A histidine on the face of a helix marks this site on the target, an HPt domain-containing protein from Bdellovibrionales. Such domains typically relay a phosphoryl group between signaling proteins. The binder was an 89-residue minibinder with two helices at the interface.

Target sequence: MSEFKHVDKSAMLHLLEHAGDAGKDLIKSLLQLYESNTPGILSKMKEDIDSSSMGDLCQQAHSLKSSSMSLGAFKMAEVSASIENVLMKKQNREIEFFQEKLNELNQLFPITIEELEQVAKNMV

Starting binder sequence: GRERERERRRRRRRIRVLESQLEINAEFLGTIAKALERLEKRYEEALKSGNEEDAEKAFKAYERLAEIFNSFMEQFDDALKELKRAEEQ

In silico complex, binder last:
């Protein structure tokens, strides 16, 4: 049994235990949406940082946090939440803080997708 | 002049971000709504057949999924309000 360091599989297990094939179909659909949408979100976050559009950045971070949480992608959700929280609380942060957080998200994403695919596959 | 053009570009960018967020949320909402409908039908079928275990399973799955749906609905509503402000000035 592999250990998932970026995905909490309990989010999916609850649906599968109680929903059967409907839960499996849903997880596949949510994973497809996450995989197809997230690169665009990350690209737009880079644009927001480069142009100092922090309100837009906050909205993108909130969106990514929500979609990540729906699949149990807690590392992606944590980093997205840290961006959102800083901006919502009007905390002073240098632009490098946001650049580093976005870099973390870009590094996490392929790993997260791989783990999500393994979680979905192991729930046969 | 130049400043007005920069403001137009910022406004257009903000509108694009909000429209993208609405589209993403709508995709998740639609996908989740279909699963909620399937769970509601399973719940009703289980009640008709007297299968209390299946009814409870469907109900618990529905509750969890409704929480996720509500999170995307809240985000959708917030983004829609912001889009209207951006379009109306």
């Amino acid at each position: 049994m592999s250990e998932f360091k970026h995905v909490d599989k309990s989010a999916m297990l609850h649906l599968l235990e109680h929903a059967g094939d409907a839960g499996k179909d849903l997880i596949k659909s949510l994973l497809q949406l996450y995989e197809s949408n997230t690169p665009g979100i990350l690209s737009k976050m880079k644009e927001d940082i480069d142009s100092s559009s922090m309100g837009d950045l906050c909205q993108q971070a909130h969106s990514l946090k929500s979609s990540s949480m729906s699949l149990g992608a807690f590392k992606m959700a944590e980093v997205s939440a840290s961006i959102e929280n800083v901006l919502m609380k009007k905390q002073n942060r240098e632009i490098e803080f946001f650049q580093e957080k976005l870099n973390e998200l870009n590094q996490l994403f392929p790993i997260t997708i791989e783990e999500l695919e393994q979680v979905a596959k192991n729930m046969v | 002049g130049r400043e007005r053009e920069r403001e137009r570009r910022r406004r257009r960018r903000r509108i694009r971000v909000l429209e993208s967020q609405l589209e993403i949320n709508a995709e998740f909402l639609g996908t989740i709504a279909k699963a909620l409908e399937r769970l509601e039908k399973r719940y009703e079928e289980a009640l008709k057949s007297g299968n209390e275990e299946d009814a409870e399973k469907a109900f618990k799955a529905y509750e969890r999924l409704a929480e996720i749906f509500n999170s995307f609905m809240e985000q959708f509503d917030d983004a829609l309000k912001e889009l209207k402000r951006a379009e109306e000035q």

Nothing was measured in a laboratory: all structures were computed, and each effect was judged from the predicted interface. Each mutant was made from, and compared with, the best design up to that point, called the baseline.

Asparagine in place of Gln21, with arginine in place of Ala35, was predicted to be highly detrimental to binding. Gln21 had only grazed the target's Gln59 and Ser63, while Ala35 had rested on its Leu26. A long, charged arginine might fit poorly against that leucine, but the mutant could not be placed reliably, and neither replacement could be blamed alone.

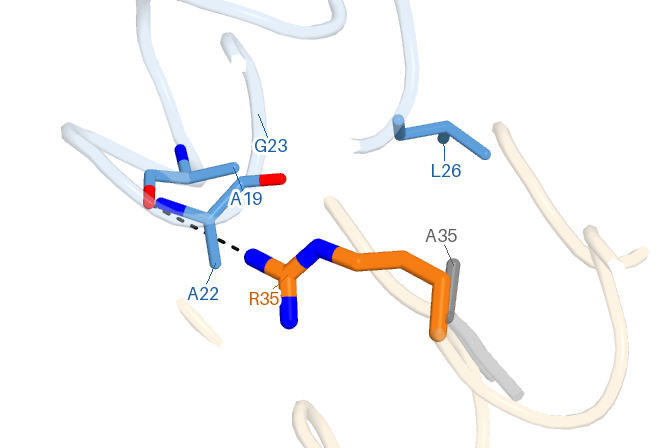
Arginine in place of Ala35 near target Ala22 and Leu26, with the old side chain gray, the new one orange and target residues blue. The close-ups each come from a single predicted structure, whose polar contacts are dashed; the text counts only contacts that most of the models share.

With alanine in place of Val17 and aspartate in place of Gln21, the binder was predicted to bind more weakly. Val17 had packed against the target's Asp56 and Gln60. Shortening it and adding an acid nearby could each have hurt, although no dependable binding mode emerged to test either idea.

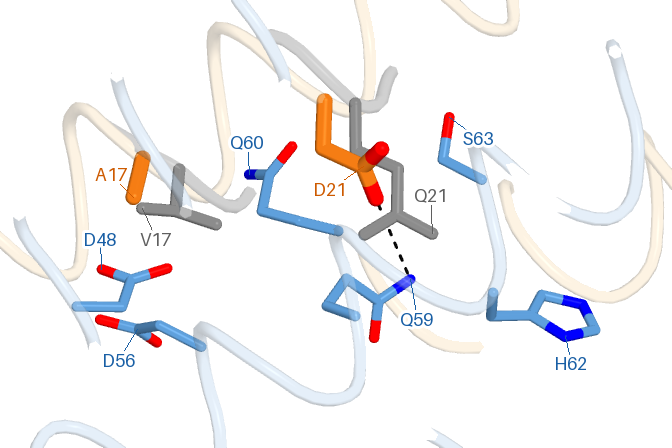
Alanine in place of Val17 and aspartate in place of Gln21, with target Asp56, Gln59 and Gln60.

Modeling suggested that tyrosine in place of Arg38 cost the binder affinity. The ring preserved packing on the target's Ala22 but could not reproduce arginine's salt bridge to its Asp25. Small packing changes elsewhere apparently did not compensate for the lost charge pair.

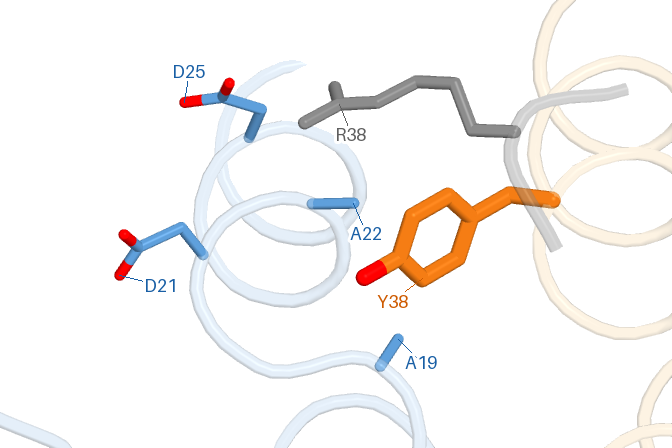
Tyrosine in place of Arg38, with target Ala22 and Asp25.

Against the baseline, a mutant with tyrosine in place of Leu39 and leucine in place of Ala61 was probably a far weaker binder. The original residues had touched the target's Ala19 and His18, respectively. Two larger side chains may have crowded that loop, but the mutant's placement was too uncertain to tell.

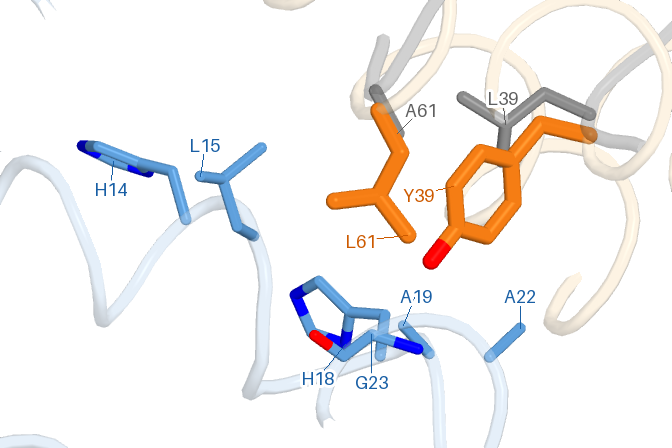
Tyrosine in place of Leu39 and leucine in place of Ala61, with target His18 and Ala19.

Lysine in place of Glu27, on the first helix, was computed to be very harmful to binding. The glutamate had lain against the target's Leu33 and hydrogen-bonded to its Asn37. Lysine is longer and cannot accept a hydrogen bond, which may have mattered, though no trustworthy complex was obtained.

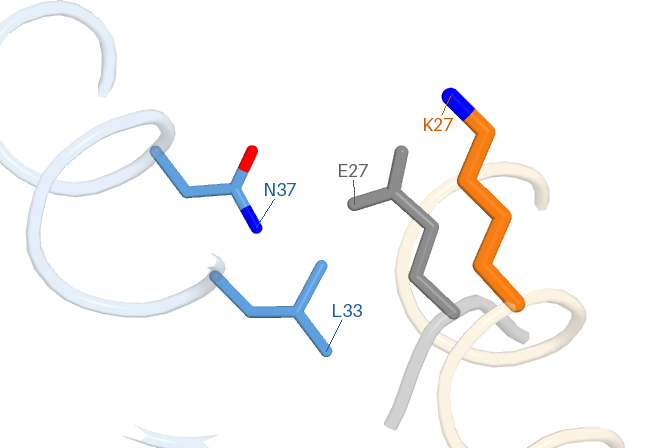
Lysine in place of Glu27 beside target Leu33 and Asn37, with the mutant laid onto the earlier design's pose.

With glutamine in place of Glu27, predicted binding was stronger, and this mutant became the baseline. Both the packing on target Leu33 and the hydrogen bond to target Asn37 survived. The amide offered glutamate's shape without its charge, plausibly an advantage beside a leucine. Elsewhere, the binder's Arg14 went from packing on target Asp56 to forming a salt bridge with it.

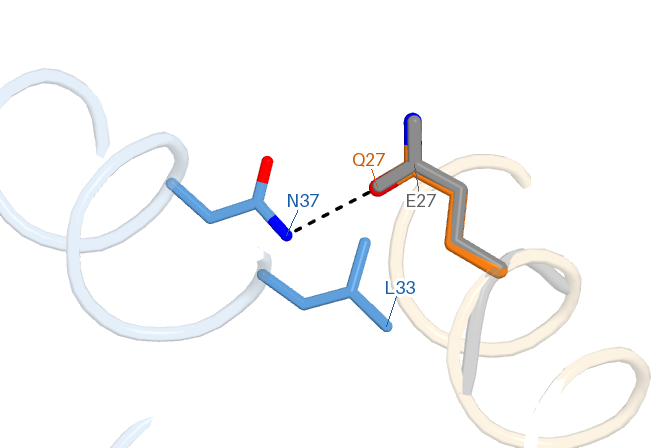
Glutamine in place of Glu27, with target Leu33 and Asn37.

When tyrosine in place of Arg38 was tried on this baseline, modeling again suggested a loss of affinity. The ring now touched the target's Ala19 as well as Ala22, but the salt bridge to its Asp25 was gone. Extra packing seemed a poor substitute for complementary charge.

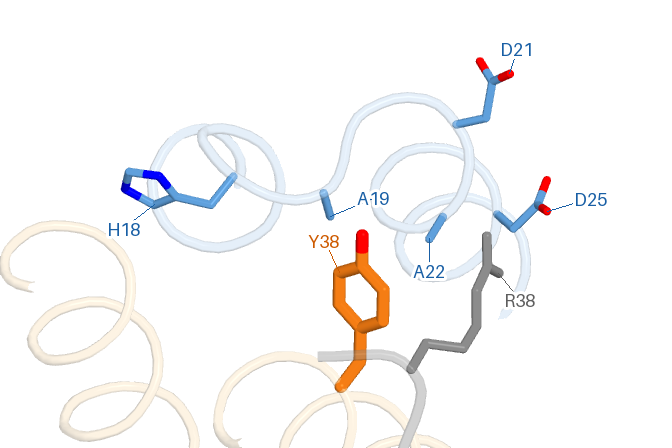
Tyrosine in place of Arg38, with target Ala19, Ala22 and Asp25.

The mutant with aspartate in place of Gln75 was probably a stronger binder than the baseline, and it was carried forward. From the second helix, both side chains packed on the target's His62 and hydrogen-bonded to its His62 and Ser66. The unchanged contacts did not explain the gain, though a short carboxylate may accept those bonds more firmly than an amide.

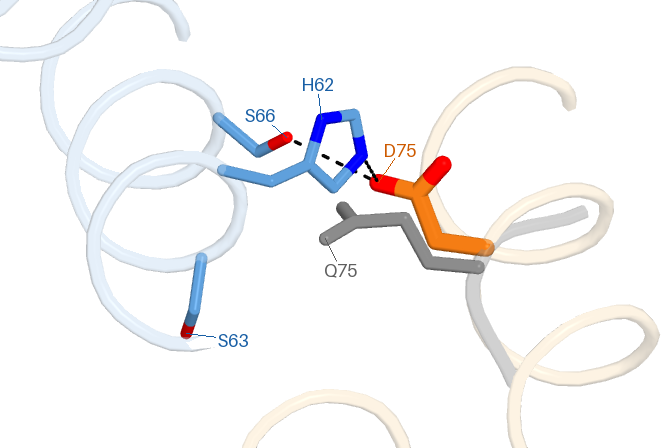
Aspartate in place of Gln75, with target His62, Ser63 and Ser66.

Serine in place of Gln21, together with proline in place of Leu65, was predicted to benefit binding, and both entered the baseline. Where glutamine had merely brushed the target's Gln59, serine packed against it and formed a hydrogen bond. Proline kept the leucine's contact with target Leu26 and added target Leu15, which the binder's Arg64 and Ile68 also reached, while its Leu39 gained target Ala22. Smaller residues may have let the helices settle closer, despite proline's tendency to distort a helix, but the credit could not be divided.

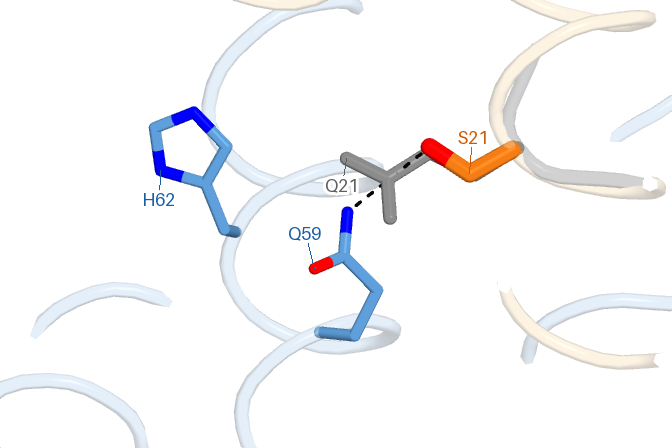
Serine in place of Gln21, with target Gln59 and His62.

With tyrosine in place of Ile68, the binder was expected to bind more weakly. Isoleucine had packed on the target's Leu15 and Ser70. Tyrosine kept Ser70, packed on target Met69 and hydrogen-bonded to its backbone, but left Leu15, as did the binder's Arg64. The new bond apparently did not repay the lost nonpolar packing.

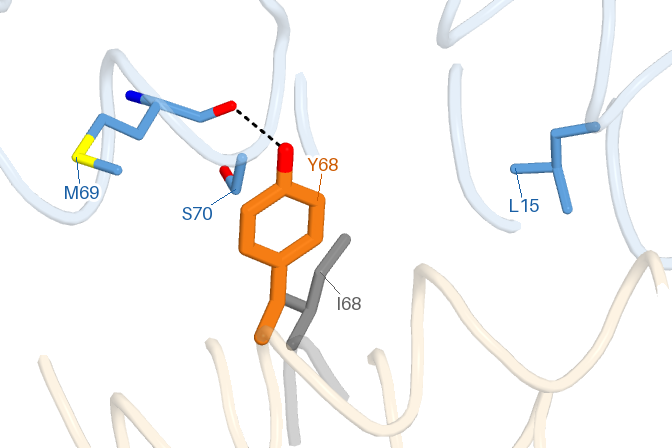
Tyrosine in place of Ile68, with target Leu15, Met69 and Ser70.

Modeling suggested that, with lysine in place of Glu82, the binder roughly retained its affinity, and the baseline stood. The glutamate had made no lasting contact. Lysine hydrogen-bonded to the target's Gln59, but the salt bridge from binder Arg14 to target Asp56 disappeared, perhaps offsetting the gain.

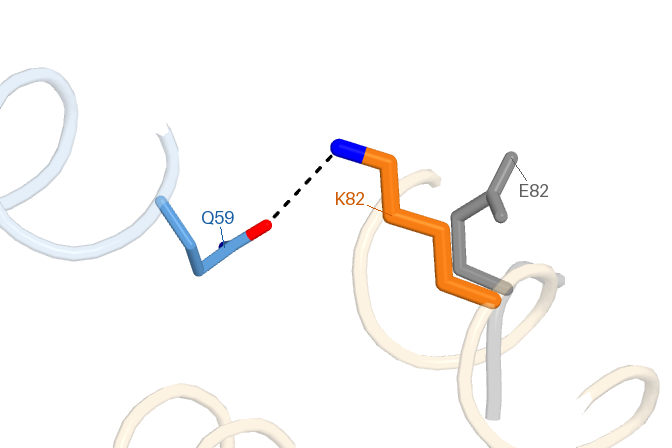
Lysine in place of Glu82, with target Gln59.

Relative to the baseline, the mutant with lysine in place of Ile24 and glutamine in place of Arg42 was probably the weaker binder. Lysine still packed on the target's Asn37 and Ile41 but brought a like charge close to its Lys44. Glutamine scarcely reached the target's His18 and Ala19, whose backbone the arginine had hydrogen-bonded. Either change could have been responsible.

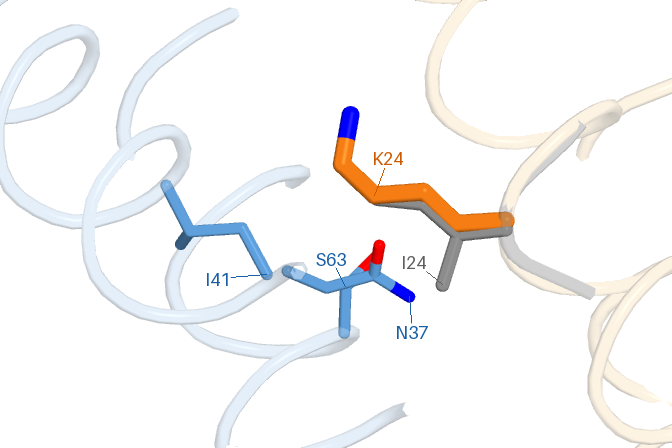
Lysine in place of Ile24, with target Asn37 and Ile41.

Lysine in place of Phe28, with threonine in place of Ile68, was predicted to be severely detrimental to binding. The binder adopted a different pose. Phenylalanine had packed on the target's Leu30, Leu33 and Ser67, whereas lysine touched its Leu33 and hydrogen-bonded to its Gln32. Threonine traded the target's Leu15 and Ser70 for Leu30, Ser67 and hydrogen bonds to Ser66. Losing two nonpolar anchors at once probably dislodged the binder.

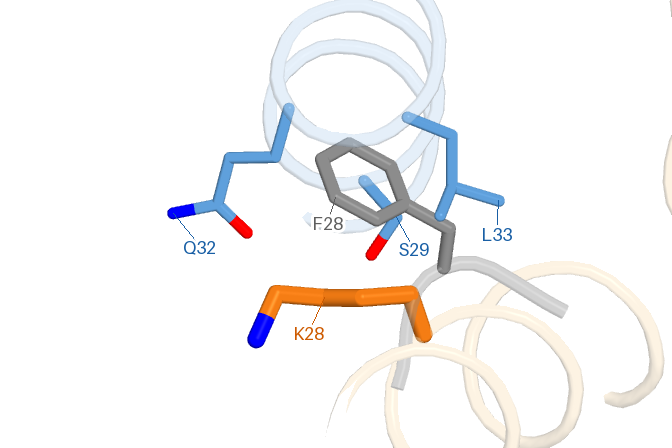
Lysine in place of Phe28 near target Ser29, Gln32 and Leu33, with the old binder laid onto the new pose.

With aspartate in place of Ala61, computed binding was much weaker. Like alanine, aspartate packed on the target's His18 and Ala19, and only the contact between binder Leu39 and target Ala22 was lost. So small a change hardly explained the drop, which may have reflected the cost of shielding a charge from water against the loop.

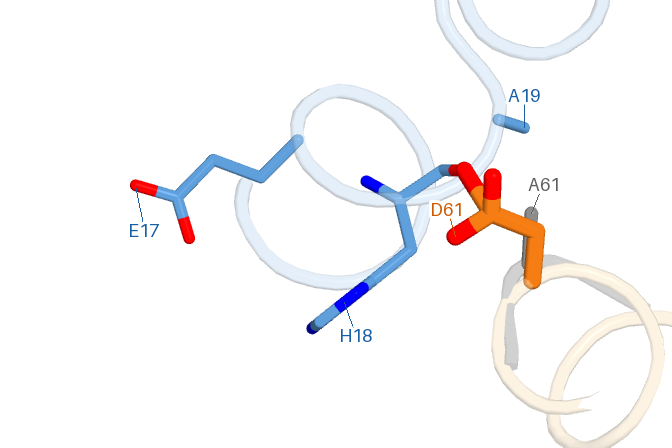
Aspartate in place of Ala61, with target Glu17, His18 and Ala19.

Modeling suggested that combining tyrosine in place of Arg38 with aspartate in place of Ala61 sharply reduced affinity. Aspartate hydrogen-bonded to the target's His18 but left its Ala19, and the salt bridge to its Asp25 was lost. The binder's Leu39, Lys57 and Arg64 also shed contacts. Each replacement had been unfavorable alone, and the new bond did not rescue the pair.

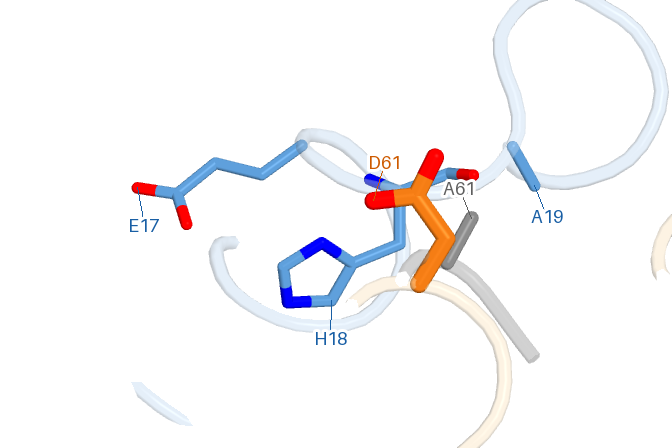
Aspartate in place of Ala61 in the double mutant, with target Glu17, His18 and Ala19.

The mutant with isoleucine in place of Pro65 was probably about as good a binder as the baseline, and it was not adopted. Isoleucine kept target Leu26 but lost target Leu15. The binder's Arg64 also left Leu15, instead hydrogen-bonding to the backbone of target His14 and Glu17. These changes may have balanced, and proline itself appeared dispensable.

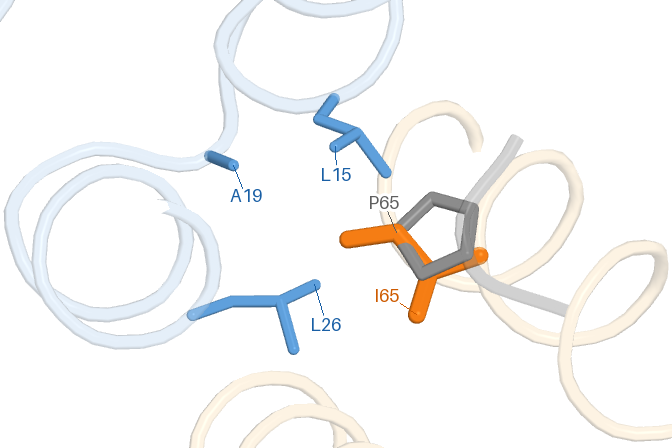
Isoleucine in place of Pro65, with target Leu15, Ala19 and Leu26.

The best design thus carried Ser21, Gln27, Pro65 and Asp75. Its interface was modeled with confidence, and it was predicted to bind far better than the starting binder.

Final binder sequence: GRERERERRRRRRRIRVLESSLEINAQFLGTIAKALERLEKRYEEALKSGNEEDAEKAFKAYERPAEIFNSFMEDFDDALKELKRAEEQ

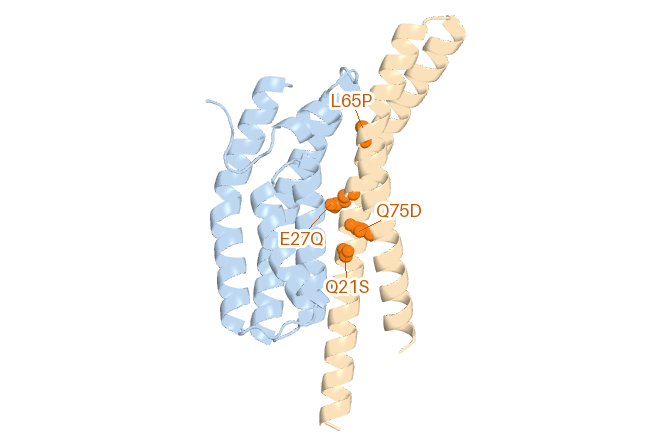
The final complex, with the target pale blue, the binder pale orange and side chains that differ from the start as orange spheres.

The predictions favored a nonpolar core on the binder, with Phe28 against the target's Leu30 and Leu33, Ile24 against its Ile41, Ile68 against its Leu15, and proline or isoleucine at position 65 against its Leu26. Small residues appeared to suit binder positions 35 and 61. Around this core, the models favored matched polar partners: Gln27 for target Asn37, Asp75 for target His62 and Ser66, and Arg38 for target Asp25. On evidence from double mutants only, they also favored Ser21 for target Gln59 and Arg42 for the target's loop backbone. They argued against lysine at binder position 27, aspartate at 61, tyrosine at 38 or 68, and, less certainly, charged residues at 24, 28 and 35. An added hydrogen bond was seldom enough when it came at the expense of existing packing or a salt bridge.